Substitutions in a minibinder against a metallo-beta-lactamase domain protein

The target was a metallo-beta-lactamase domain-containing protein from Gammaproteobacteria.

Target sequence: MSVRTEDGLSEDGATVTTIWGNGELGVTGIGVPHGDVPTIGYRVDYGELSVAFSSDQNGSNEAFVEFVKDVDYLVIHMAGNENSTGVIANLHAKPSVWGQMATASNAGHVIVSHIATSDQNQLDENLSILAENYSGPVTVASDLMCVDVR

Starting binder: MELTDEELEALARAVADDPAAAREVRRSLAEEPNVLVIDRDGPRPAGPNPRYLVIDLGDEPAVVRLSDPDDDDDRLEIVLVDLNL

Backbone model:
């Protein structure tokens, strides 16, 4: 039997819900747009350190920018390409949109994960477009990569 | 309980490799007071001071390891699972 987070889910993606808190650790969530699939972005604050996880989303929720404002690390899912259309564009943000959101939120470092393309040239193009829109450091995730947020 | 780097890797891989095993691992971890499991259905019960967060991002889990609250320096480590790599 699974238990749903009634406090963290919002179809409009404007409601930020506290999932956990104990004074030093804070975990919050916000609904993000991913077609008909209920999806949540997460933010973890620990002392002065912070990381956010975009989850799968198309990047159209402006409230997400405020939700991840000033986060040390923003982990994004890069399943869309800049020329994506139709279903993929409705489900996944383009690289330019991720760069714009990371810049608007003042994210300190972007980690690119959930990479759908197996074509290195396509990945390089996606990263180049992201870098045209975001001047901060970018790390491409590998399976089981460990990142120290200090 | 503290998880070693190898145990964190095993946890992340178990969650990624088999949805049925992932459900059983999540159930077992919900009984551990140091581990907070979060997915879109909600957080599992945990003790007052979790040291590990297991966040289900759909096909791709993430594990966040927190430093001991008694340590002088806060530390936060992310272990990412990316099935497409």
């Amino acid at each position: 039997m699974s238990v749903r987070t009634e406090d963290g889910l919002s179809e409009d993606g404007a409601t930020v819900t506290t999932i956990w808190g104990n004074g030093e650790l804070g975990v919050t969530g916000i609904g993000v747009p991913h077609g008909d699939v209920p999806t949540i972005g997460y933010r973890v604050d620990y002392g002065e350190l912070s990381v956010a996880f975009s989850s799968d989303q198309n990047g159209s929720n402006e409230a997400f920018v405020e939700f991840v404002k000033d986060v040390d690390y923003l982990v994004i899912h890069m399943a869309g390409n800049e020329n994506s259309t139709g279903v993929i564009a409705n489900l996944h943000a383009k690289p330019s949109v991720w760069g714009q959101m990371a810049t608007a939120s003042n994210a300190g470092h972007v980690i690119v994960s959930h990479i759908a393309t197996s074509d290195q040239n396509q990945l390089d193009e996606n990263l180049s477009i992201l870098a045209e829109n975001y001047s901060g450091p970018v790390t491409v995730a590998s399976d089981l990569m460990c990142v120290d947020v200090r | 309980m503290e998880l070693t780097d190898e145990e964190l890797e095993a946890l992340a891989r178990a969650v990624a490799d088999d949805p049925a095993a992932a459900r059983e691992v999540r159930r077992s971890l919900a009984e551990e007071p140091n581990v907070l499991v979060i997915d879109r259905d909600g957080p599992r019960p945990a003790g007052p001071n979790p040291r590990y967060l297991v966040i289900d991002l759909g096909d791709e889990p993430a594990v966040v390891r927190l430093s001991d609250p008694d340590d002088d320096d806060d530390r936060l480590e992310i272990v990412l699972v990316d099935l497409n790599l």

All structures and changes in binding described here were computed, and none was checked by experiment.

1. With p.Asp82Ile, in the binder's last strand, the modelled interaction was essentially unchanged, so the starting design remained the incumbent. Aspartate had hydrogen-bonded to the backbone of target His114. Isoleucine instead lay against target Ala141, Ser142 and Asp143, keeping the main-chain bond to Asp143. The new packing may have offset the lost polar contact.

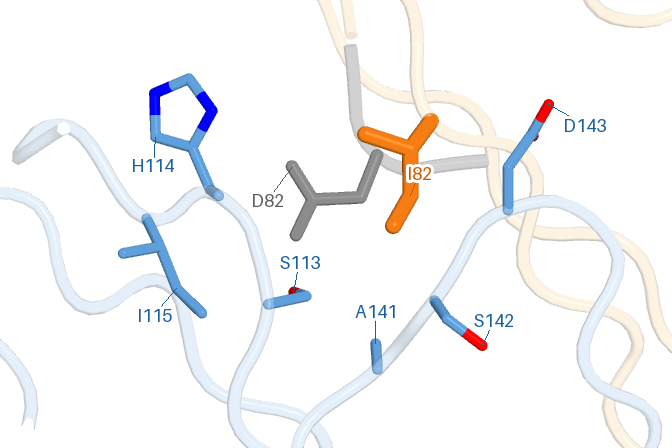
Position 82 in p.Asp82Ile near target His114, Ala141, Ser142 and Asp143, with the old side chain gray, the new one orange and target residues blue. Each close-up shows one of several predicted models, with close polar atoms joined by dashes; the text goes by what most predictions agree on, which may be fewer bonds.

2. The loop substitution p.Asp74Val strengthened the modelled interaction and became the incumbent. Aspartate had rested against target Tyr46, uncomfortably close to the like charge of target Glu24. Valine kept the tyrosine contact without the charge, which probably relieved repulsion and better suited an aromatic neighbour.

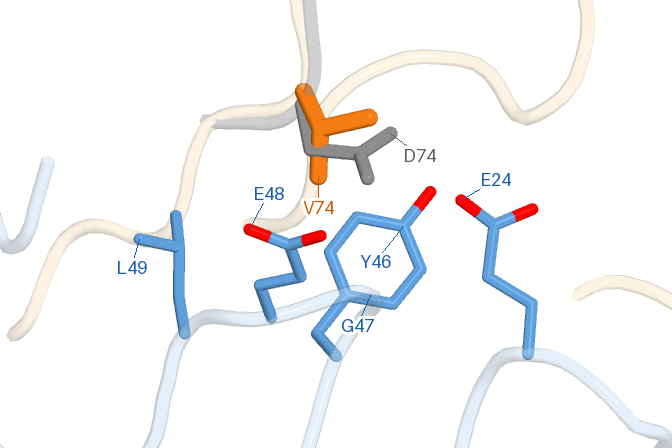
The p.Asp74Val site with target Glu24, Tyr46 and Leu49.

3. Together, p.Pro61Val, p.Val63Phe and p.Glu77Ser improved the modelled interface, and all were carried forward. Positions 61 and 63, in the third strand, made no lasting target contact before or after. In the last strand, Glu77 had crowded target Asp148 with a like charge, whereas serine hydrogen-bonded to it. Reduced repulsion is a plausible explanation, but no substitution was isolated.

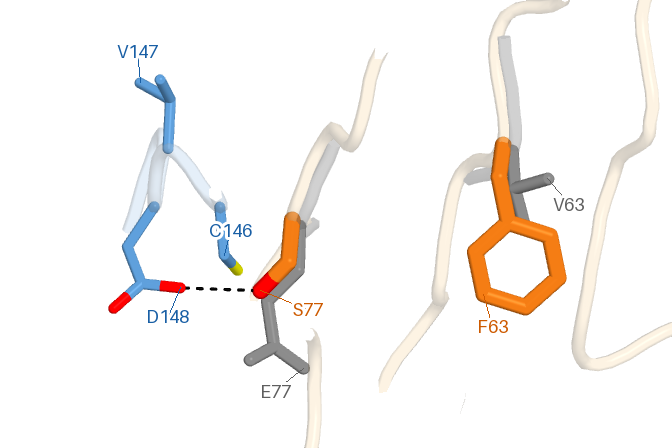
Substitutions p.Glu77Ser and p.Val63Phe with target Cys146, Val147 and Asp148.

4. The combination of p.Glu2Arg, p.Glu7Asp and p.Arg40Pro ranked worse and was dropped. Positions 2 and 7 stayed clear of the target. Arg40, in a binder loop, had hydrogen-bonded to the backbone of target Pro38 and, through its own main chain, to target Tyr42. Proline, which lacks an amide hydrogen, kept neither bond. The pose shifted, with binder Val35 and Val37 replacing Leu36 and Ile38 against target Ile19 and Trp20.

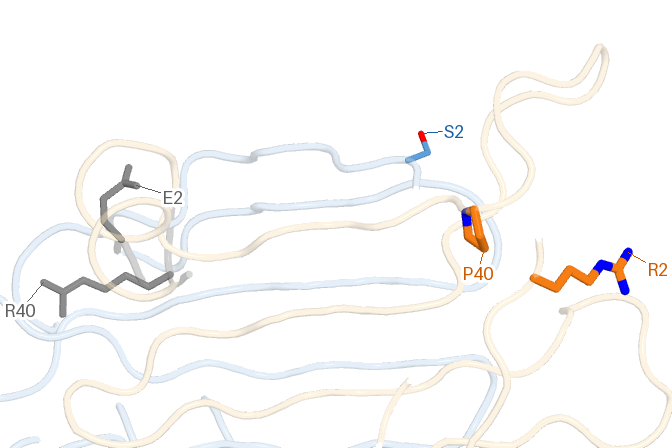
Substitutions p.Arg40Pro and p.Glu2Arg near target Ser2, with the old binder laid onto the new pose.

5. The modelled interaction weakened with p.Leu11Ala, p.Arg40Pro and p.Asp59Asn, so the incumbent stayed. Alanine gave up a faint helix contact with target Leu144. At loop position 59, asparagine replaced a like-charge approach to target Asp56 with hydrogen bonds to Asp56 and His114, which looked favorable. However, Pro40 again lost the arginine's bonds, and the first strand's contacts rearranged as in step 4, making the shared proline the likeliest cause.

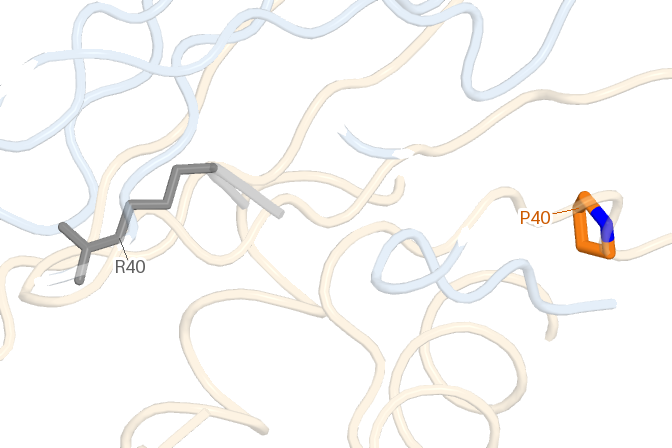
The p.Arg40Pro site, with the old binder laid onto the new pose and no target residue close enough to draw.

6. On its own, p.Glu32Tyr ranked better and gave a new incumbent. Neither side chain at this loop position touched the target steadily, so direct contacts did not explain the gain. Elsewhere, binder Arg13 and Ala16 replaced Ala10 against target Leu144, and Arg40 lost its main-chain bond to target Tyr42. The effect may have come through the binder's fold or overall charge.

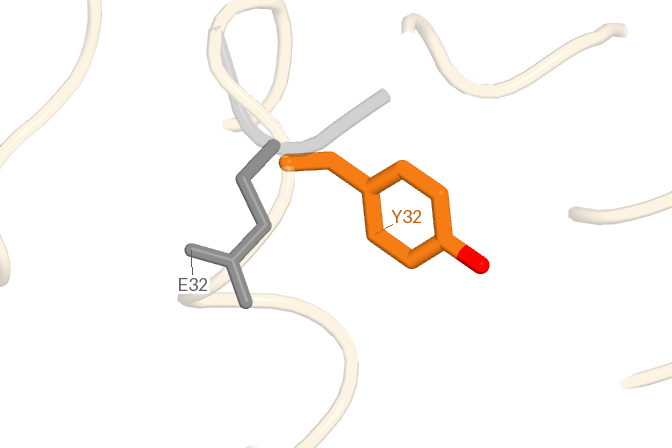
The p.Glu32Tyr site, with no target residue close enough to draw.

7. The modelled interface deteriorated sharply with p.Arg40Val, which was rejected. Valine only grazed target Pro38 and Tyr42 and could not reproduce arginine's hydrogen bond to the Pro38 backbone. This lone substitution suggested that the long, hydrogen-donating side chain mattered, beyond any backbone strain that proline had introduced.

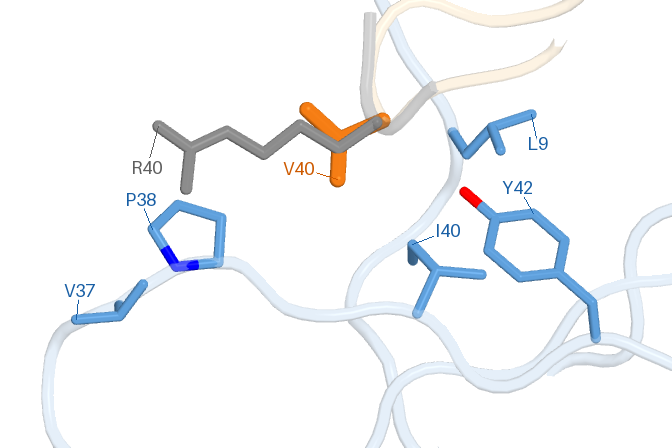
The p.Arg40Val site with target Val37, Pro38, Ile40 and Tyr42.

8. After p.Ser77Ala, the design ranked about the same, and serine was retained. In the incumbent, serine had simply rested against target Asp148; alanine lightly brushed Cys146, Val147 and Asp148. The hydroxyl therefore seemed dispensable, with either small, neutral residue acceptable beside this acidic patch.

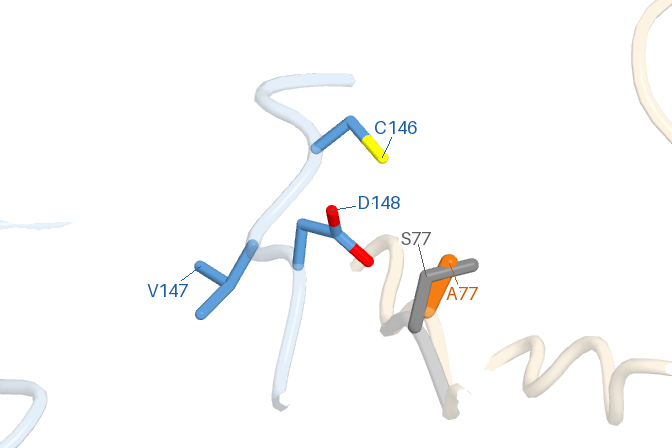
The p.Ser77Ala site beside target Cys146, Val147 and Asp148.

9. Combining p.Arg40Asn, p.Leu57Ile and p.Val79Gly made the modelled interaction much weaker, and none was kept. The shorter asparagine lost the bond to target Pro38. In its loop, Ile57 preserved leucine's contacts with target Tyr42 and Phe53 and added Ser55 and His77. Glycine removed valine's packing against target Leu144 and Cys146 and may have loosened the last strand. Positions 40 and 79 were both plausible culprits.

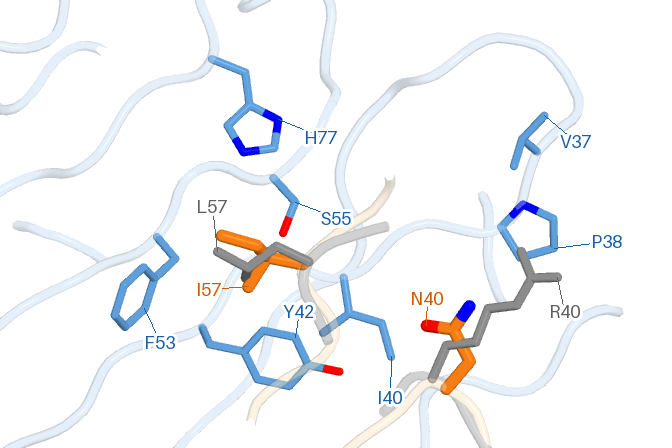
Substitutions p.Leu57Ile and p.Arg40Asn with target Pro38, Tyr42, Phe53, Ser55 and His77.

10. A design carrying p.Leu53Phe, p.Glu60Asp and p.Val64Thr ranked far worse and was discarded. Leu53, in the second strand, had fitted against target Leu25 and Val44, while phenylalanine reached only Leu25. Asp60 retained glutamate's hydrogen bonds to target His77 and Ser113, and Thr64 lost a marginal contact with target Phe53. Binder Ser67 also lost its main-chain bond to target Tyr46. A poorer hydrophobic fit seemed likely, though the blame could not be apportioned.

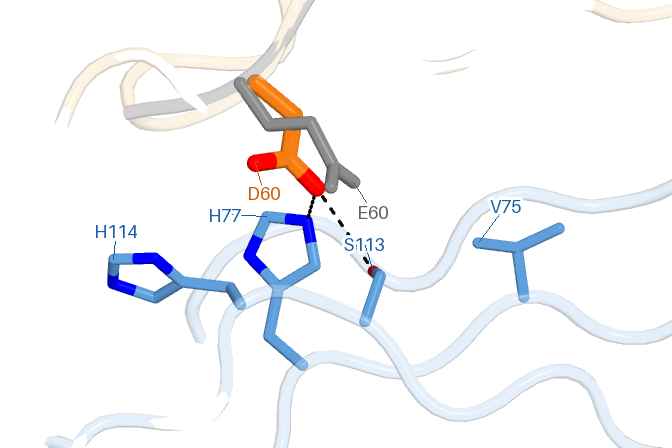
The p.Glu60Asp site with target Val75, His77, Ser113 and His114.

11. With p.Ile55Ser, p.Val74Ala and p.Leu80Lys, the modelled interface deteriorated, leaving the incumbent in place. Serine abandoned the second strand's contact at position 55 with target Tyr42 and Phe53, and alanine no longer reached target Tyr46. Lys80 lost leucine's contact with target Val75 but formed a salt bridge to Asp143 and kept the backbone pairing with Leu144. The lost hydrophobic packing probably outweighed the new charge pair.

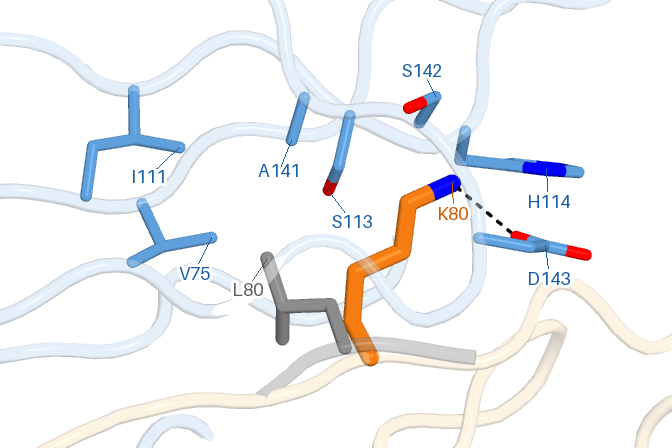
The p.Leu80Lys site with target Val75, Ser113, Ala141, Ser142 and Asp143.

12. The substitution p.Asp73Trp weakened the modelled interaction and was not kept. Both residues at this loop position only skimmed target Arg150, so the contacts offered little explanation. Tryptophan gained no real packing and may have cost a loose electrostatic attraction to the arginine.

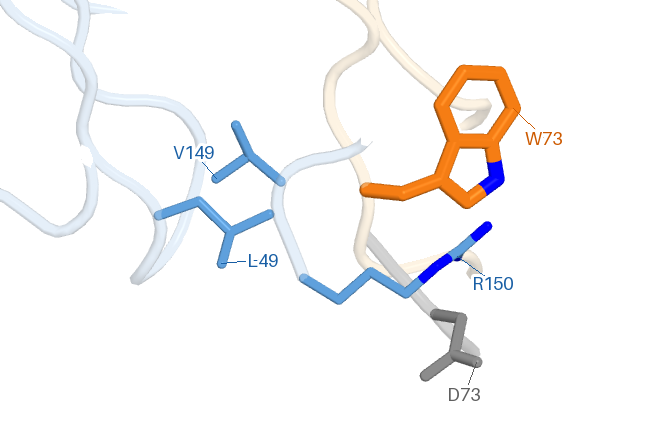
The p.Asp73Trp site near target Leu49, Val149 and Arg150, with the old binder laid onto the new pose.

13. In the first helix, p.Ala16Tyr left the modelled interface about as it was, and alanine stayed. Tyrosine kept alanine's contact with target Leu144 and extended to Asp143. The ring was accommodated, but covering more of this partly polar surface apparently added little.

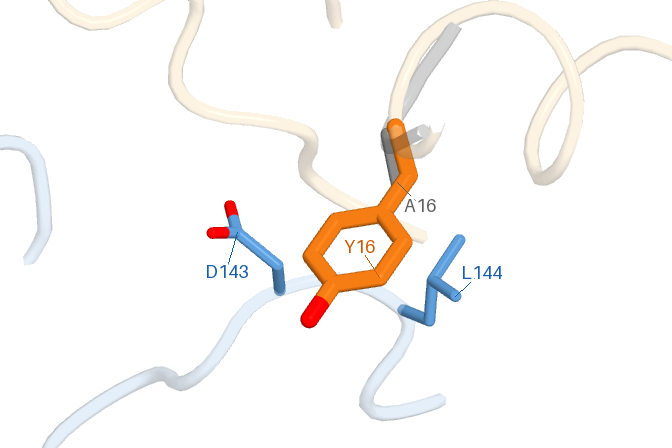
The p.Ala16Tyr site beside target Asp143 and Leu144.

14. On the same helix, p.Arg13Phe ranked level with the incumbent and was not adopted. Both side chains leaned against target Leu144, suggesting that arginine's aliphatic stem already provided enough nonpolar contact.

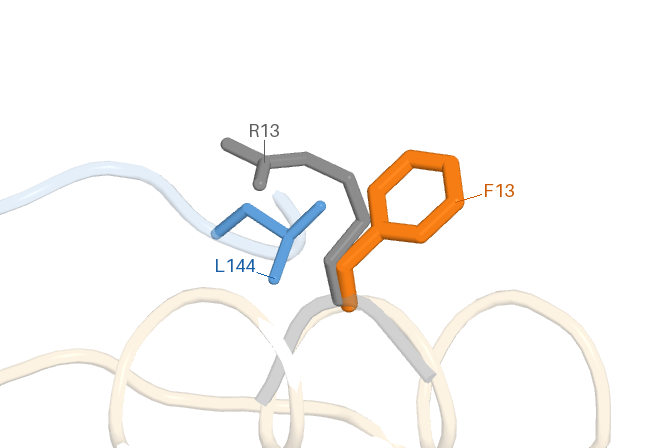
The p.Arg13Phe site beside target Leu144.

15. The modelled interaction became much weaker with p.Asp41Glu, p.Leu66Arg and p.Leu76Tyr, and all were rejected. Glu41 lost a slight loop contact with target Arg4. In the third strand, Arg66 gained a salt bridge to target Glu24 but gave up leucine's contact with Leu25. In the last strand, Tyr76 kept its pairing with target Val149 but left Val51, reaching Tyr46, Leu49 and Arg150 instead. Binder Leu53, Ser67 and Val74 also lost contacts, suggesting that the larger, more polar residues disrupted a hydrophobic cluster.

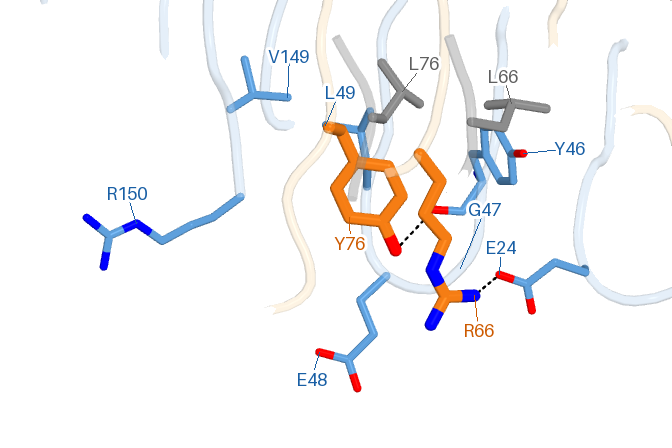
Substitutions p.Leu76Tyr and p.Leu66Arg with target Glu24, Tyr46, Leu49, Val149 and Arg150.

16. The design with p.Pro50Glu ranked far worse, so proline stayed. This loop residue had lain against target Trp20, whereas glutamate made no lasting contact. Losing both the ring-against-ring packing and proline's restraint on the loop probably accounted for the drop.

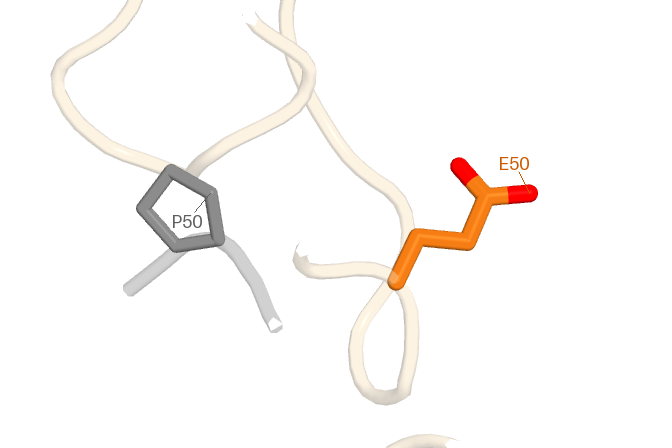
The p.Pro50Glu site, with the old binder laid onto the new pose and no target residue close enough to draw.

The best design was the incumbent from step 6, carrying p.Glu32Tyr, p.Pro61Val, p.Val63Phe, p.Asp74Val and p.Glu77Ser. It ranked far better than the start, and its interface was predicted with confidence.

Final binder: MELTDEELEALARAVADDPAAAREVRRSLAEYPNVLVIDRDGPRPAGPNPRYLVIDLGDEVAFVRLSDPDDDDVRLSIVLVDLNL

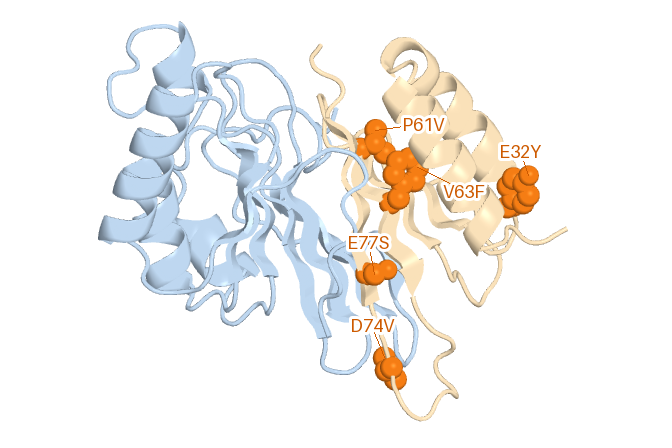
The final complex, with the target pale blue, the binder pale orange and side chains differing from the start shown as orange spheres.

For this target, the predictions favored a binder strand pairing through Leu76, Ile78 and Leu80 with the backbone of target Val149, Val147 and Leu144. They also favored aliphatic residues at binder positions 53, 55, 57, 66, 76 and 78, covering target Leu25, Tyr42, Val44, Tyr46, Val51 and Phe53, although the evidence came from contacts and combined substitutions. Single substitutions gave firmer support for binder Arg40 reaching the backbone of target Pro38, Pro50 against target Trp20, and Val74 against target Tyr46. Position 77 accepted small, neutral residues, and positions 13, 16 and 82 tolerated the swaps tried. Tyr32 was favored without touching the target.

The predictions argued against acidic side chains beside target Glu24 and possibly Asp148, against tryptophan at binder position 73, and against replacing Arg40 or Pro50. Designs that gained salt bridges while giving up hydrophobic packing ranked worse.